Q: An arginine on a strand stands out beside a largely hydrophobic helical patch on our target, the sporulation and cell division protein SsgA from Lentzea.

The target sequence is: MHGNEDKEITRHLSFSATSRPGASVGAVLRYSTASPYEVTATFTSPADGSVVTWSFARELLFDGLFVATGCGDVSVRPAPQDADVIHLELRSDHGHAVLSTPVSDVAEFLAETHRVVAPGDESLWFNFDQELHRLVETG

The starting antibody Fv, heavy and light, is: VH: QVQLQESGPGLVAPSQSLSITCTVSGFSLTDYAVNWVRQPPGKGLEWLGMIFADGSTGYNSALKSRLSISKDNSKSQVFLKMNSLHTDDTARYYCARNDKRIWLYWGQGTTLTVSS VL: DIVLTQSPASLSASVGETVTITCRASGNVIGALAWYQQKQGKSPQLLVYSESNLADGVPSRFSGSGSGTQYSLKINSLQPEDFGSYYCQHSLAQRPTFGGGTKLEIK

Predicted structure:
Amino acid sequence: MHGNEDKEITRHLSFSATSRPGASVGAVLRYSTASPYEVTATFTSPADGSVVTWSFARELLFDGLFVATGCGDVSVRPAPQDADVIHLELRSDHGHAVLSTPVSDVAEFLAETHRVVAPGDESLWFNFDQELHRLVETG
Amino acid sequence: QVQLQESGPGLVAPSQSLSITCTVSGFSLTDYAVNWVRQPPGKGLEWLGMIFADGSTGYNSALKSRLSISKDNSKSQVFLKMNSLHTDDTARYYCARNDKRIWLYWGQGTTLTVSS
Amino acid sequence: DIVLTQSPASLSASVGETVTITCRASGNVIGALAWYQQKQGKSPQLLVYSESNLADGVPSRFSGSGSGTQYSLKINSLQPEDFGSYYCQHSLAQRPTFGGGTKLEIK
């Protein structure tokens, strides 16, 4: 059994919108051992300071460093024209954005998360009963 | 069973163009990427490029101006084209399936000799 | 591009010995480091992926280790069928590269 203290990894990244070169979007990537399969990305709009949070599988983000990987409204892939960059594609009812960032920045974040919870060890940290209670009580 | 098999012209003159075909079976090209790798005689492996499941491509930057990779999903074929051949392009050419970061399946390779 | 520097370039060892081959990366290759064996006249065969995971059917005498920029392939109790060349490889982003190779010769 792992320790009694949850851990959280936080990394600040800068993304560029591919539709608007030169436009920078600040983001905070987070990983918590309390939700060991997921990563969250919180984006802050430079225009009005509004904040949007996306959650997606850690494995999706990792696999996307190597091949185009998609799951519903989130896709990650190496950039077609620049091997040092990945694309994060986000789709919603309100729009579509393709954001880019250096592969190295995402890889460093993932490396930190892998040192805390190795790929394949997520079940050692995941609490199904606690997650079911959370969903039932809110729904 | 997953298989890949390369076929090409064997012998080509300098300054000409090369076309090598990778024929795949046991999987769909809409689900997996395919890499091209070459190996000159007695030397190491050199990645040339790849085509993703969605049809986008990536190339070795040193060779990019001479390379083109395409595919025909319905024929289960991936094509490598290389222009302006030089004797240094003499090598065994392989295709390999990319399952994310895992390259488990390779073709047997086909030898290209560039000689006048 | 990330350069992989493999050492030694060649190595001679007797059956039953333990050998270690190293691969140094010029940048971080997290989760992307693989090892291949190539016998004379054959295509490369995957031994290890993601630094330390053995491919199906690979004997447990093979092990991969390392992190960051330093990686190793270890072969315990060397067997005659282990003769051949070994390559490290990274597949991060769209620019996979290979190490220069290590030729393993059995005395």

How should I read the results?

A: Every structure and outcome here is computed, and nothing is measured. Numbering runs sequentially along each chain and follows no antibody scheme. Each design is compared with the working design, the best so far.

Q: What does light S91I do in CDR-L3?

A: It is predicted to impair binding. Light Ser91 only grazes target Phe66, and with isoleucine the complex cannot be modelled reliably. There may be too little room for a branched side chain.

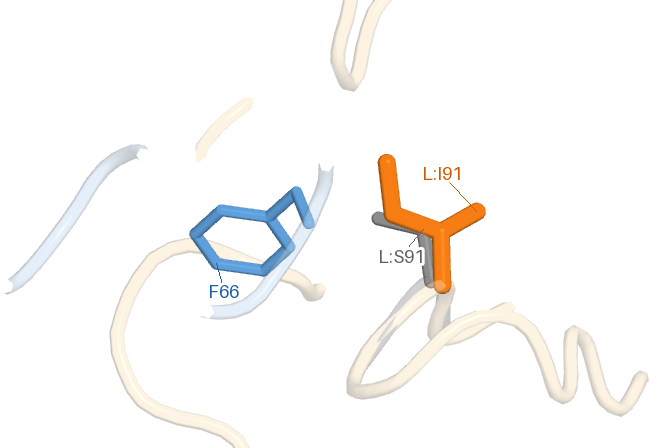
Light S91I near target Phe66, with the old side chain gray, the new one orange and target residues blue. Dashes in these pictures mark polar contacts in a single prediction; the text goes by what most predictions agree on, which may be fewer bonds.

Q: What about heavy T57S with light I30D/G31P?

A: That design is expected to reduce affinity. Heavy Thr57 and light Gly31 hardly reach the target, but light Ile30 rests on target Ala107, Leu110, Ala111 and His114. No dependable placement emerges afterward. A charge on that greasy surface could be costly, as could proline in the loop.

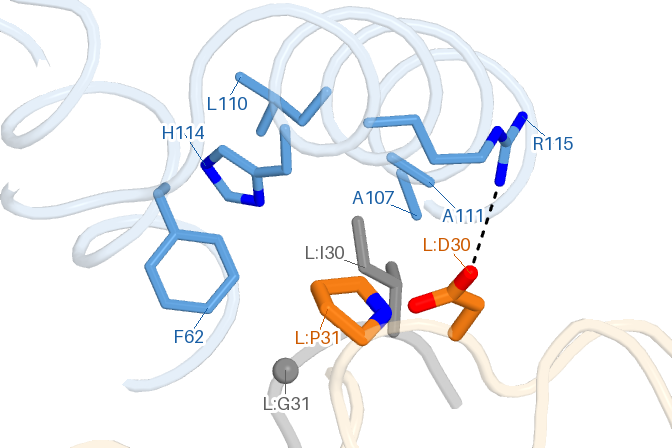
Light I30D/G31P near target Phe62, Ala107, Leu110, Ala111 and His114.

Q: And light R95G?

A: Predicted binding is impaired. Light Arg95 lies against target Ala83, while glycine leaves the binding mode uncertain. That modest contact hardly explains the loss.

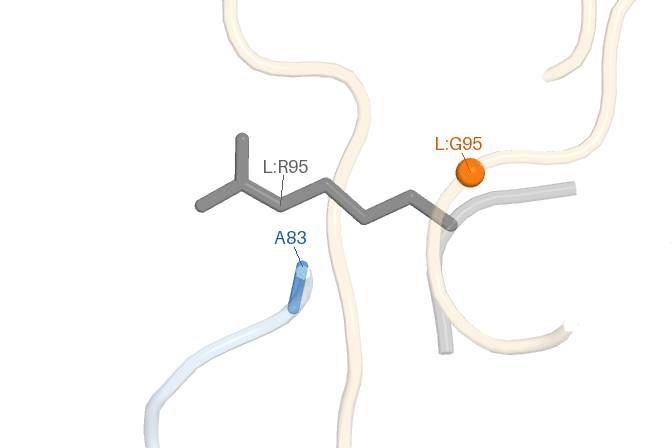
Light R95G beside target Ala83.

Q: How does heavy F52W/S56D fare in CDR-H2?

A: It is expected to enhance affinity and becomes the working design. The ring at heavy 52 shifts from target Val67 to Arg77, and heavy 56 trades a hydrogen bond with that arginine for a salt bridge. Both an indole and a carboxylate suit arginine, so neither mutation gets sole credit.

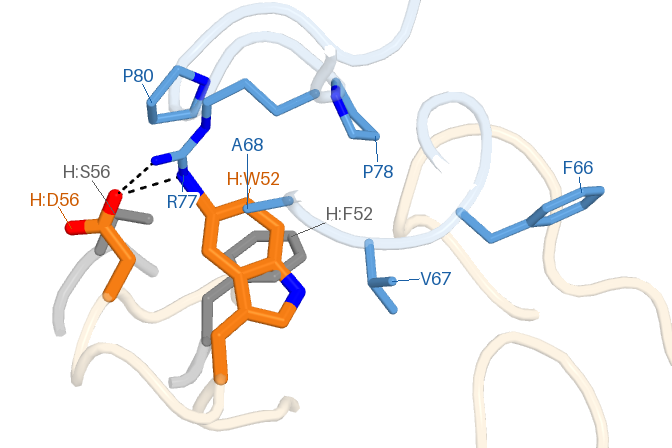
Heavy F52W/S56D near target Val67, Arg77, Pro78 and Pro80.

Q: What happens with light A32G in CDR-L1?

A: Predicted affinity stays about level, so alanine remains. Its methyl group sits against target Phe66, which glycine only brushes, suggesting that this contact contributes little.

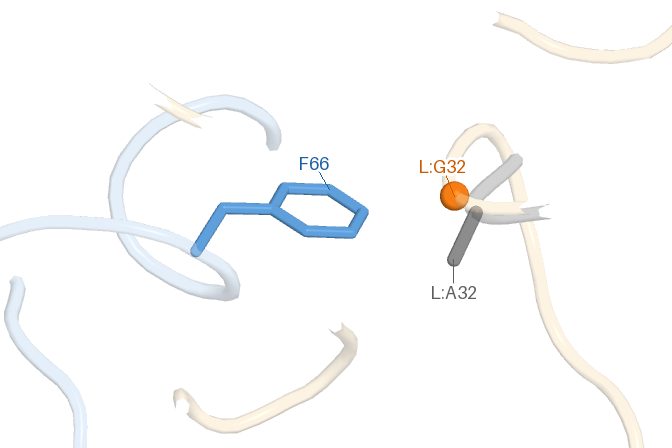
Light A32G beside target Phe66.

Q: And with heavy D54G?

A: Binding is predicted to be much the same, and the mutation is not kept. Heavy Asp54 forms a salt bridge with target Arg77, whereas glycine makes no lasting contact. Heavy Asp56 may be enough to satisfy that charge.

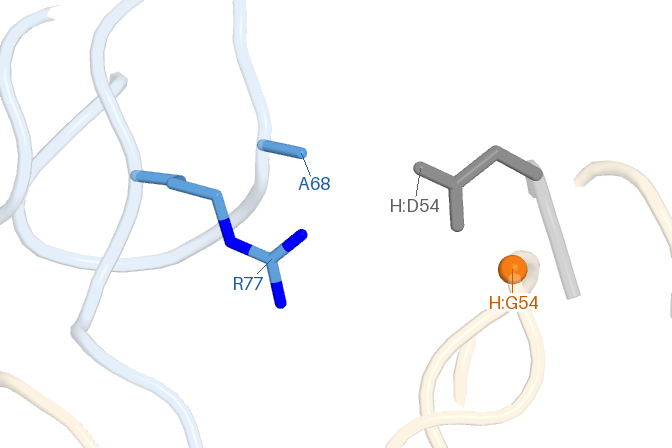
Heavy D54G near target Ala68 and Arg77.

Q: What does light R95L do?

A: It is expected to reduce affinity sharply. Light Arg95 meets target Ala83, but leucine gives no trustworthy complex. Since glycine also fares badly, arginine may support the loop or the pairing of the chains, though the target contacts do not show why it matters.

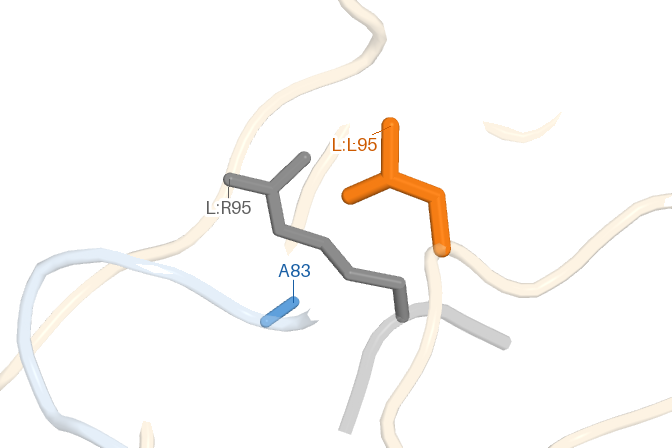
Light R95L beside target Ala83.

Q: How about heavy W52F/K100R with light L92F?

A: This design is predicted to impair binding severely. Beforehand, heavy Trp52 leans on target Arg77, heavy Lys100 in CDR-H3 pairs with target Asp63, and light Leu92 nestles against target Leu65, Phe66 and Val103. Afterward the antibody has no clear placement. The larger residues may crowd the interface, but losing the tryptophan could also contribute.

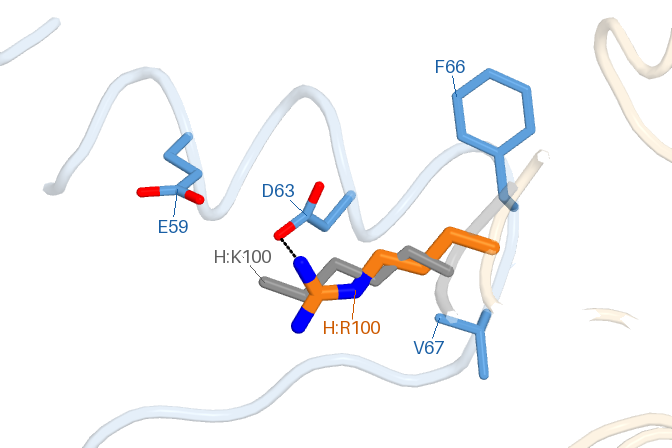
Heavy K100R near target Glu59, Asp63, Phe66 and Val67.

Q: What comes of heavy D54M with light G31I?

A: Expected affinity is reduced. Heavy Met54 gives up the salt bridge to target Arg77, while light Ile31 gains packing against target Phe62, Ala107, Leu110 and Ala111. Light Gln94 also gains a hydrogen bond to the backbone of target Ala79, and light Ala93 loses its backbone bond to target Leu65. That rearrangement may offset the added packing, but the two mutations cannot be separated here.

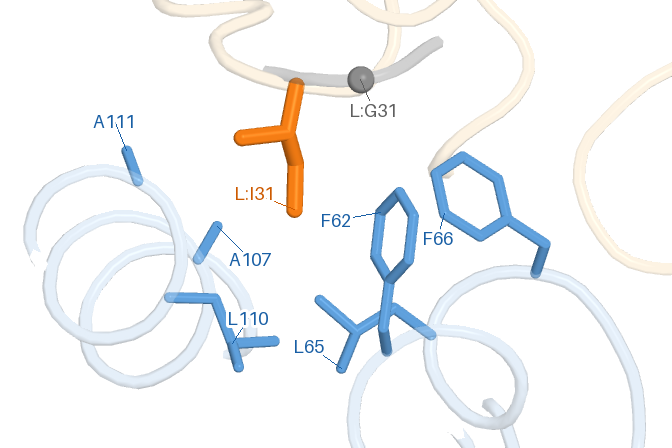
Light G31I near target Phe62, Ala107, Leu110 and Ala111.

Q: And light L92I?

A: No real change in binding is predicted, so leucine stays. Both isomers touch target Leu65, Phe66 and Val103, a hydrophobic patch that seems to accept either shape.

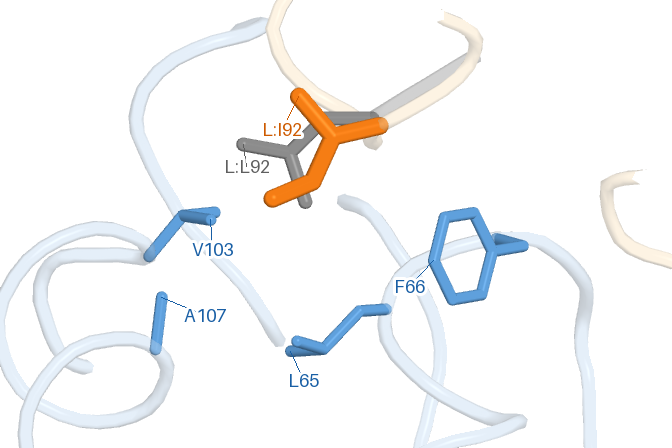
Light L92I near target Leu65, Phe66 and Val103.

Q: What does light G31F do?

A: It is predicted to improve binding greatly and joins the working design. Where glycine only skims target Phe62 and Phe66, light Phe31 lies against target Phe62, Ala107, Leu110, Ala111 and His114. The broad ring probably covers hydrophobic surface that glycine leaves open.

Elsewhere, light Asn28 gains a hydrogen bond to target Glu108. The improvement comes even though heavy Arg101 loses its salt bridge to target Asp63, light Ala32 leaves target Phe66, and light Leu92 leaves target Leu65.

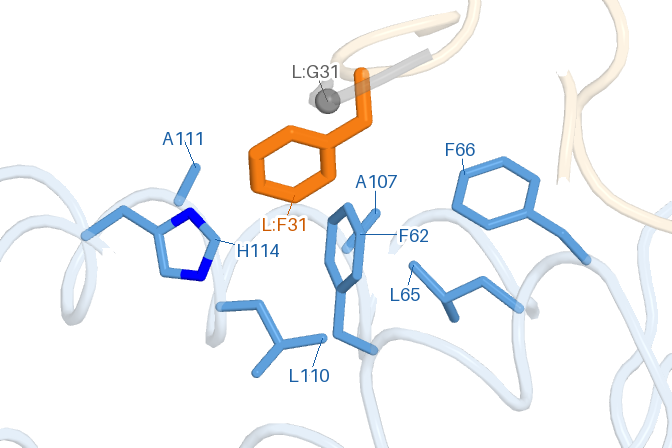
Light G31F near target Phe62, Ala107, Leu110, Ala111 and His114.

Q: How does light I30V/L92M compare?

A: Expected affinity is essentially unchanged, and neither mutation is kept. Light 30 still contacts target Ala107 and Ala111, and light 92 still contacts target Val103. These nonpolar replacements appear to do the same jobs.

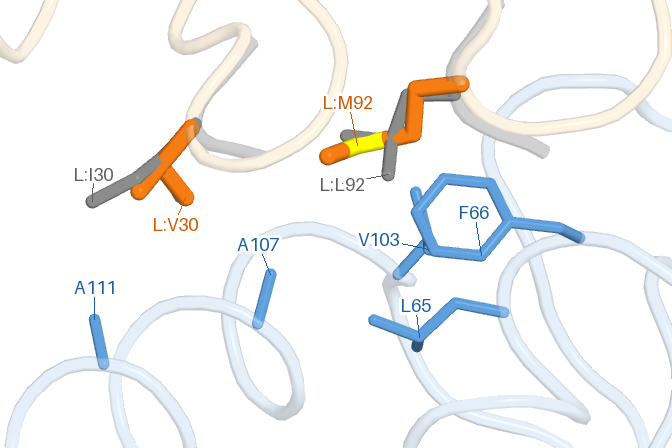
Light I30V/L92M near target Val103, Ala107 and Ala111.

Q: What about heavy W52Y?

A: Predicted binding holds steady, so tryptophan stays. In the working design heavy Trp52 now rests on target Pro78, whereas tyrosine settles on target Val67. Either ring seems able to find a nonpolar partner.

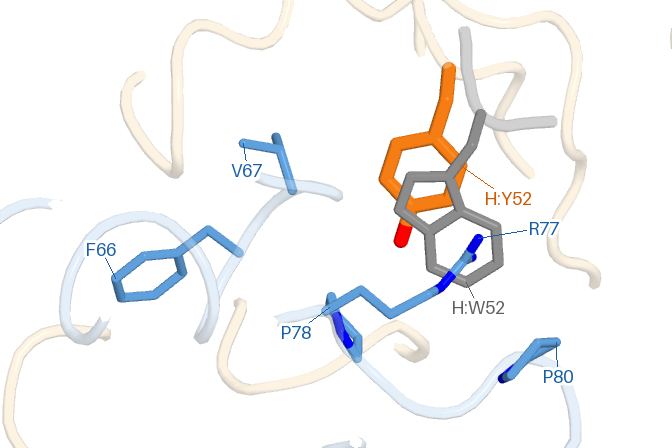
Heavy W52Y near target Val67, Arg77 and Pro78.

Q: And heavy K100T with light I30L?

A: That design is expected to reduce affinity steeply. Heavy Lys100 forms a salt bridge with target Asp63 and lies along target Val67, while light Ile30 touches target Ala107 and Ala111. The mutant yields no credible arrangement. Losing lysine's charge and reach is the likelier cause, though this pair does not isolate it.

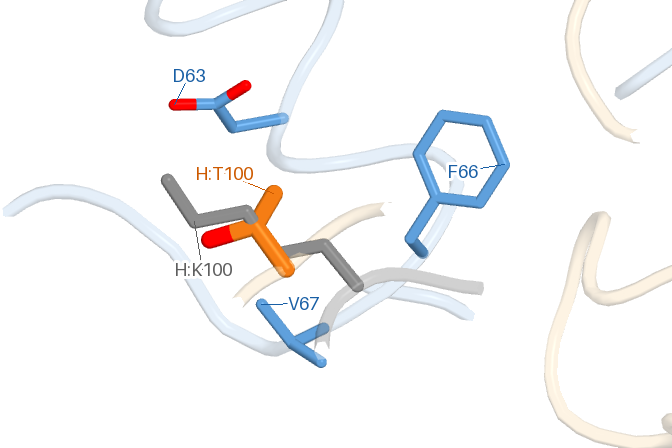
Heavy K100T near target Asp63, Phe66 and Val67.

Q: What happens with heavy G58L/K100I and light A93S?

A: Binding is predicted to be badly impaired. Heavy Gly58 has no stable target contact, light Ala93 sits against target Asp84 and Val103, and heavy Lys100 pairs with target Asp63. The new complex is too uncertain to interpret. Isoleucine cannot supply that salt bridge, but the other mutations may also hurt.

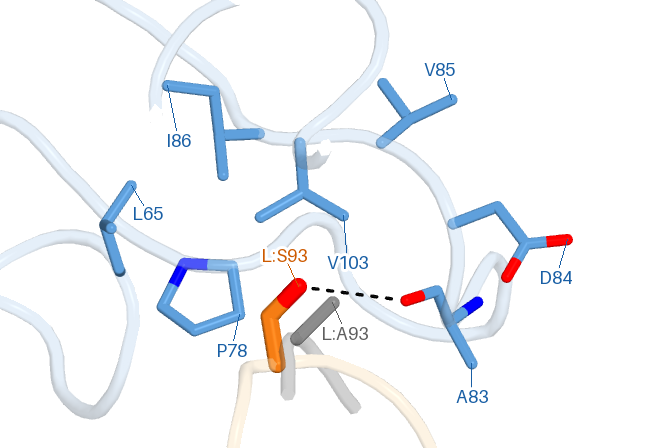
Light A93S near target Leu65, Asp84 and Val103.

Q: What does heavy D56E do?

A: It leaves expected affinity about where it is, so aspartate stays. Heavy Asp56 forms a salt bridge with target Arg77, while the longer glutamate rests on target Pro80 instead. The new packing may compensate, and heavy Asp54 remains available to pair with the arginine.

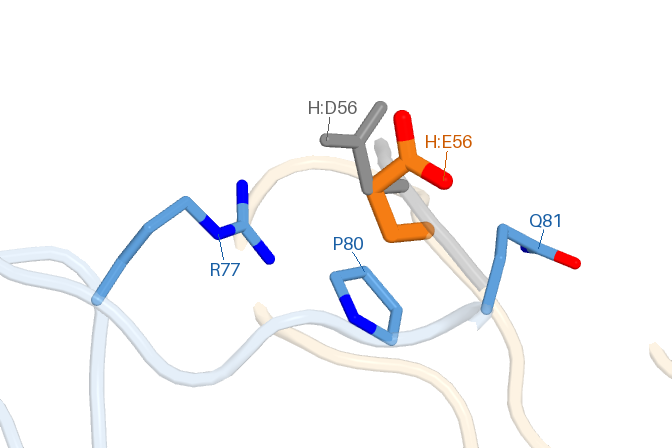
Heavy D56E near target Arg77, Pro80 and Gln81.

Q: How does heavy D54E/G58A with light I30L fare?

A: It is expected to enhance affinity and becomes the working design. Heavy Glu54 keeps the salt bridge to target Arg77, heavy Ala58 just reaches target Pro80, and heavy Asp56 now rests on that proline too. Light Leu30 adds target Glu108 to the contacts with Ala107 and Ala111. A closer fit may explain the gain, with no single mutation credited. Leucine's presence here also points toward heavy K100T as the cause of the earlier loss.

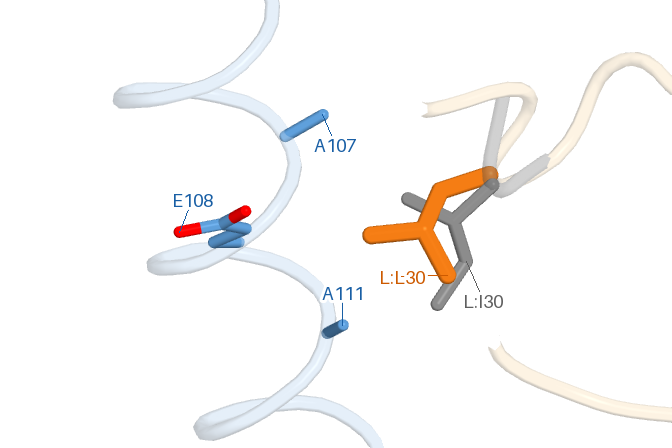
Light I30L near target Ala107, Glu108 and Ala111.

Q: Which design comes out best overall?

A: The one carrying heavy F52W/D54E/S56D/G58A and light I30L/G31F. It is predicted to bind far better than the starting antibody, with moderate confidence in the modelled interface.

Its sequence is: VH: QVQLQESGPGLVAPSQSLSITCTVSGFSLTDYAVNWVRQPPGKGLEWLGMIWAEGDTAYNSALKSRLSISKDNSKSQVFLKMNSLHTDDTARYYCARNDKRIWLYWGQGTTLTVSS VL: DIVLTQSPASLSASVGETVTITCRASGNVLFALAWYQQKQGKSPQLLVYSESNLADGVPSRFSGSGSGTQYSLKINSLQPEDFGSYYCQHSLAQRPTFGGGTKLEIK

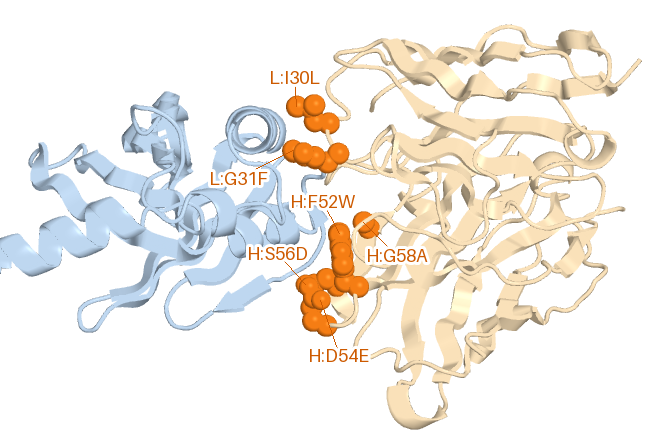
The whole final complex, with the target pale blue, the antibody pale orange and side chains that differ from the start as orange spheres.

Q: So what does this target want from a binder?

A: The predictions favor nonpolar cover for its helical patch, above all phenylalanine at light 31 against target Phe62, Ala107, Leu110, Ala111 and His114. Medium-sized nonpolar side chains suit light 30 and 92, with some freedom in shape. Around target Arg77, they favor tryptophan or tyrosine at heavy 52 and acidic residues at heavy 54 and 56, although either salt bridge alone seems expendable. They also favor keeping heavy Lys100 opposite target Asp63 and light Arg95 beside target Ala83.

They argue against isoleucine at light 91 and glycine or leucine at light 95. Replacing heavy Lys100, or placing aspartate at light 30, proline at light 31 or phenylalanine at light 92, also looks risky, though each appears only alongside other mutations.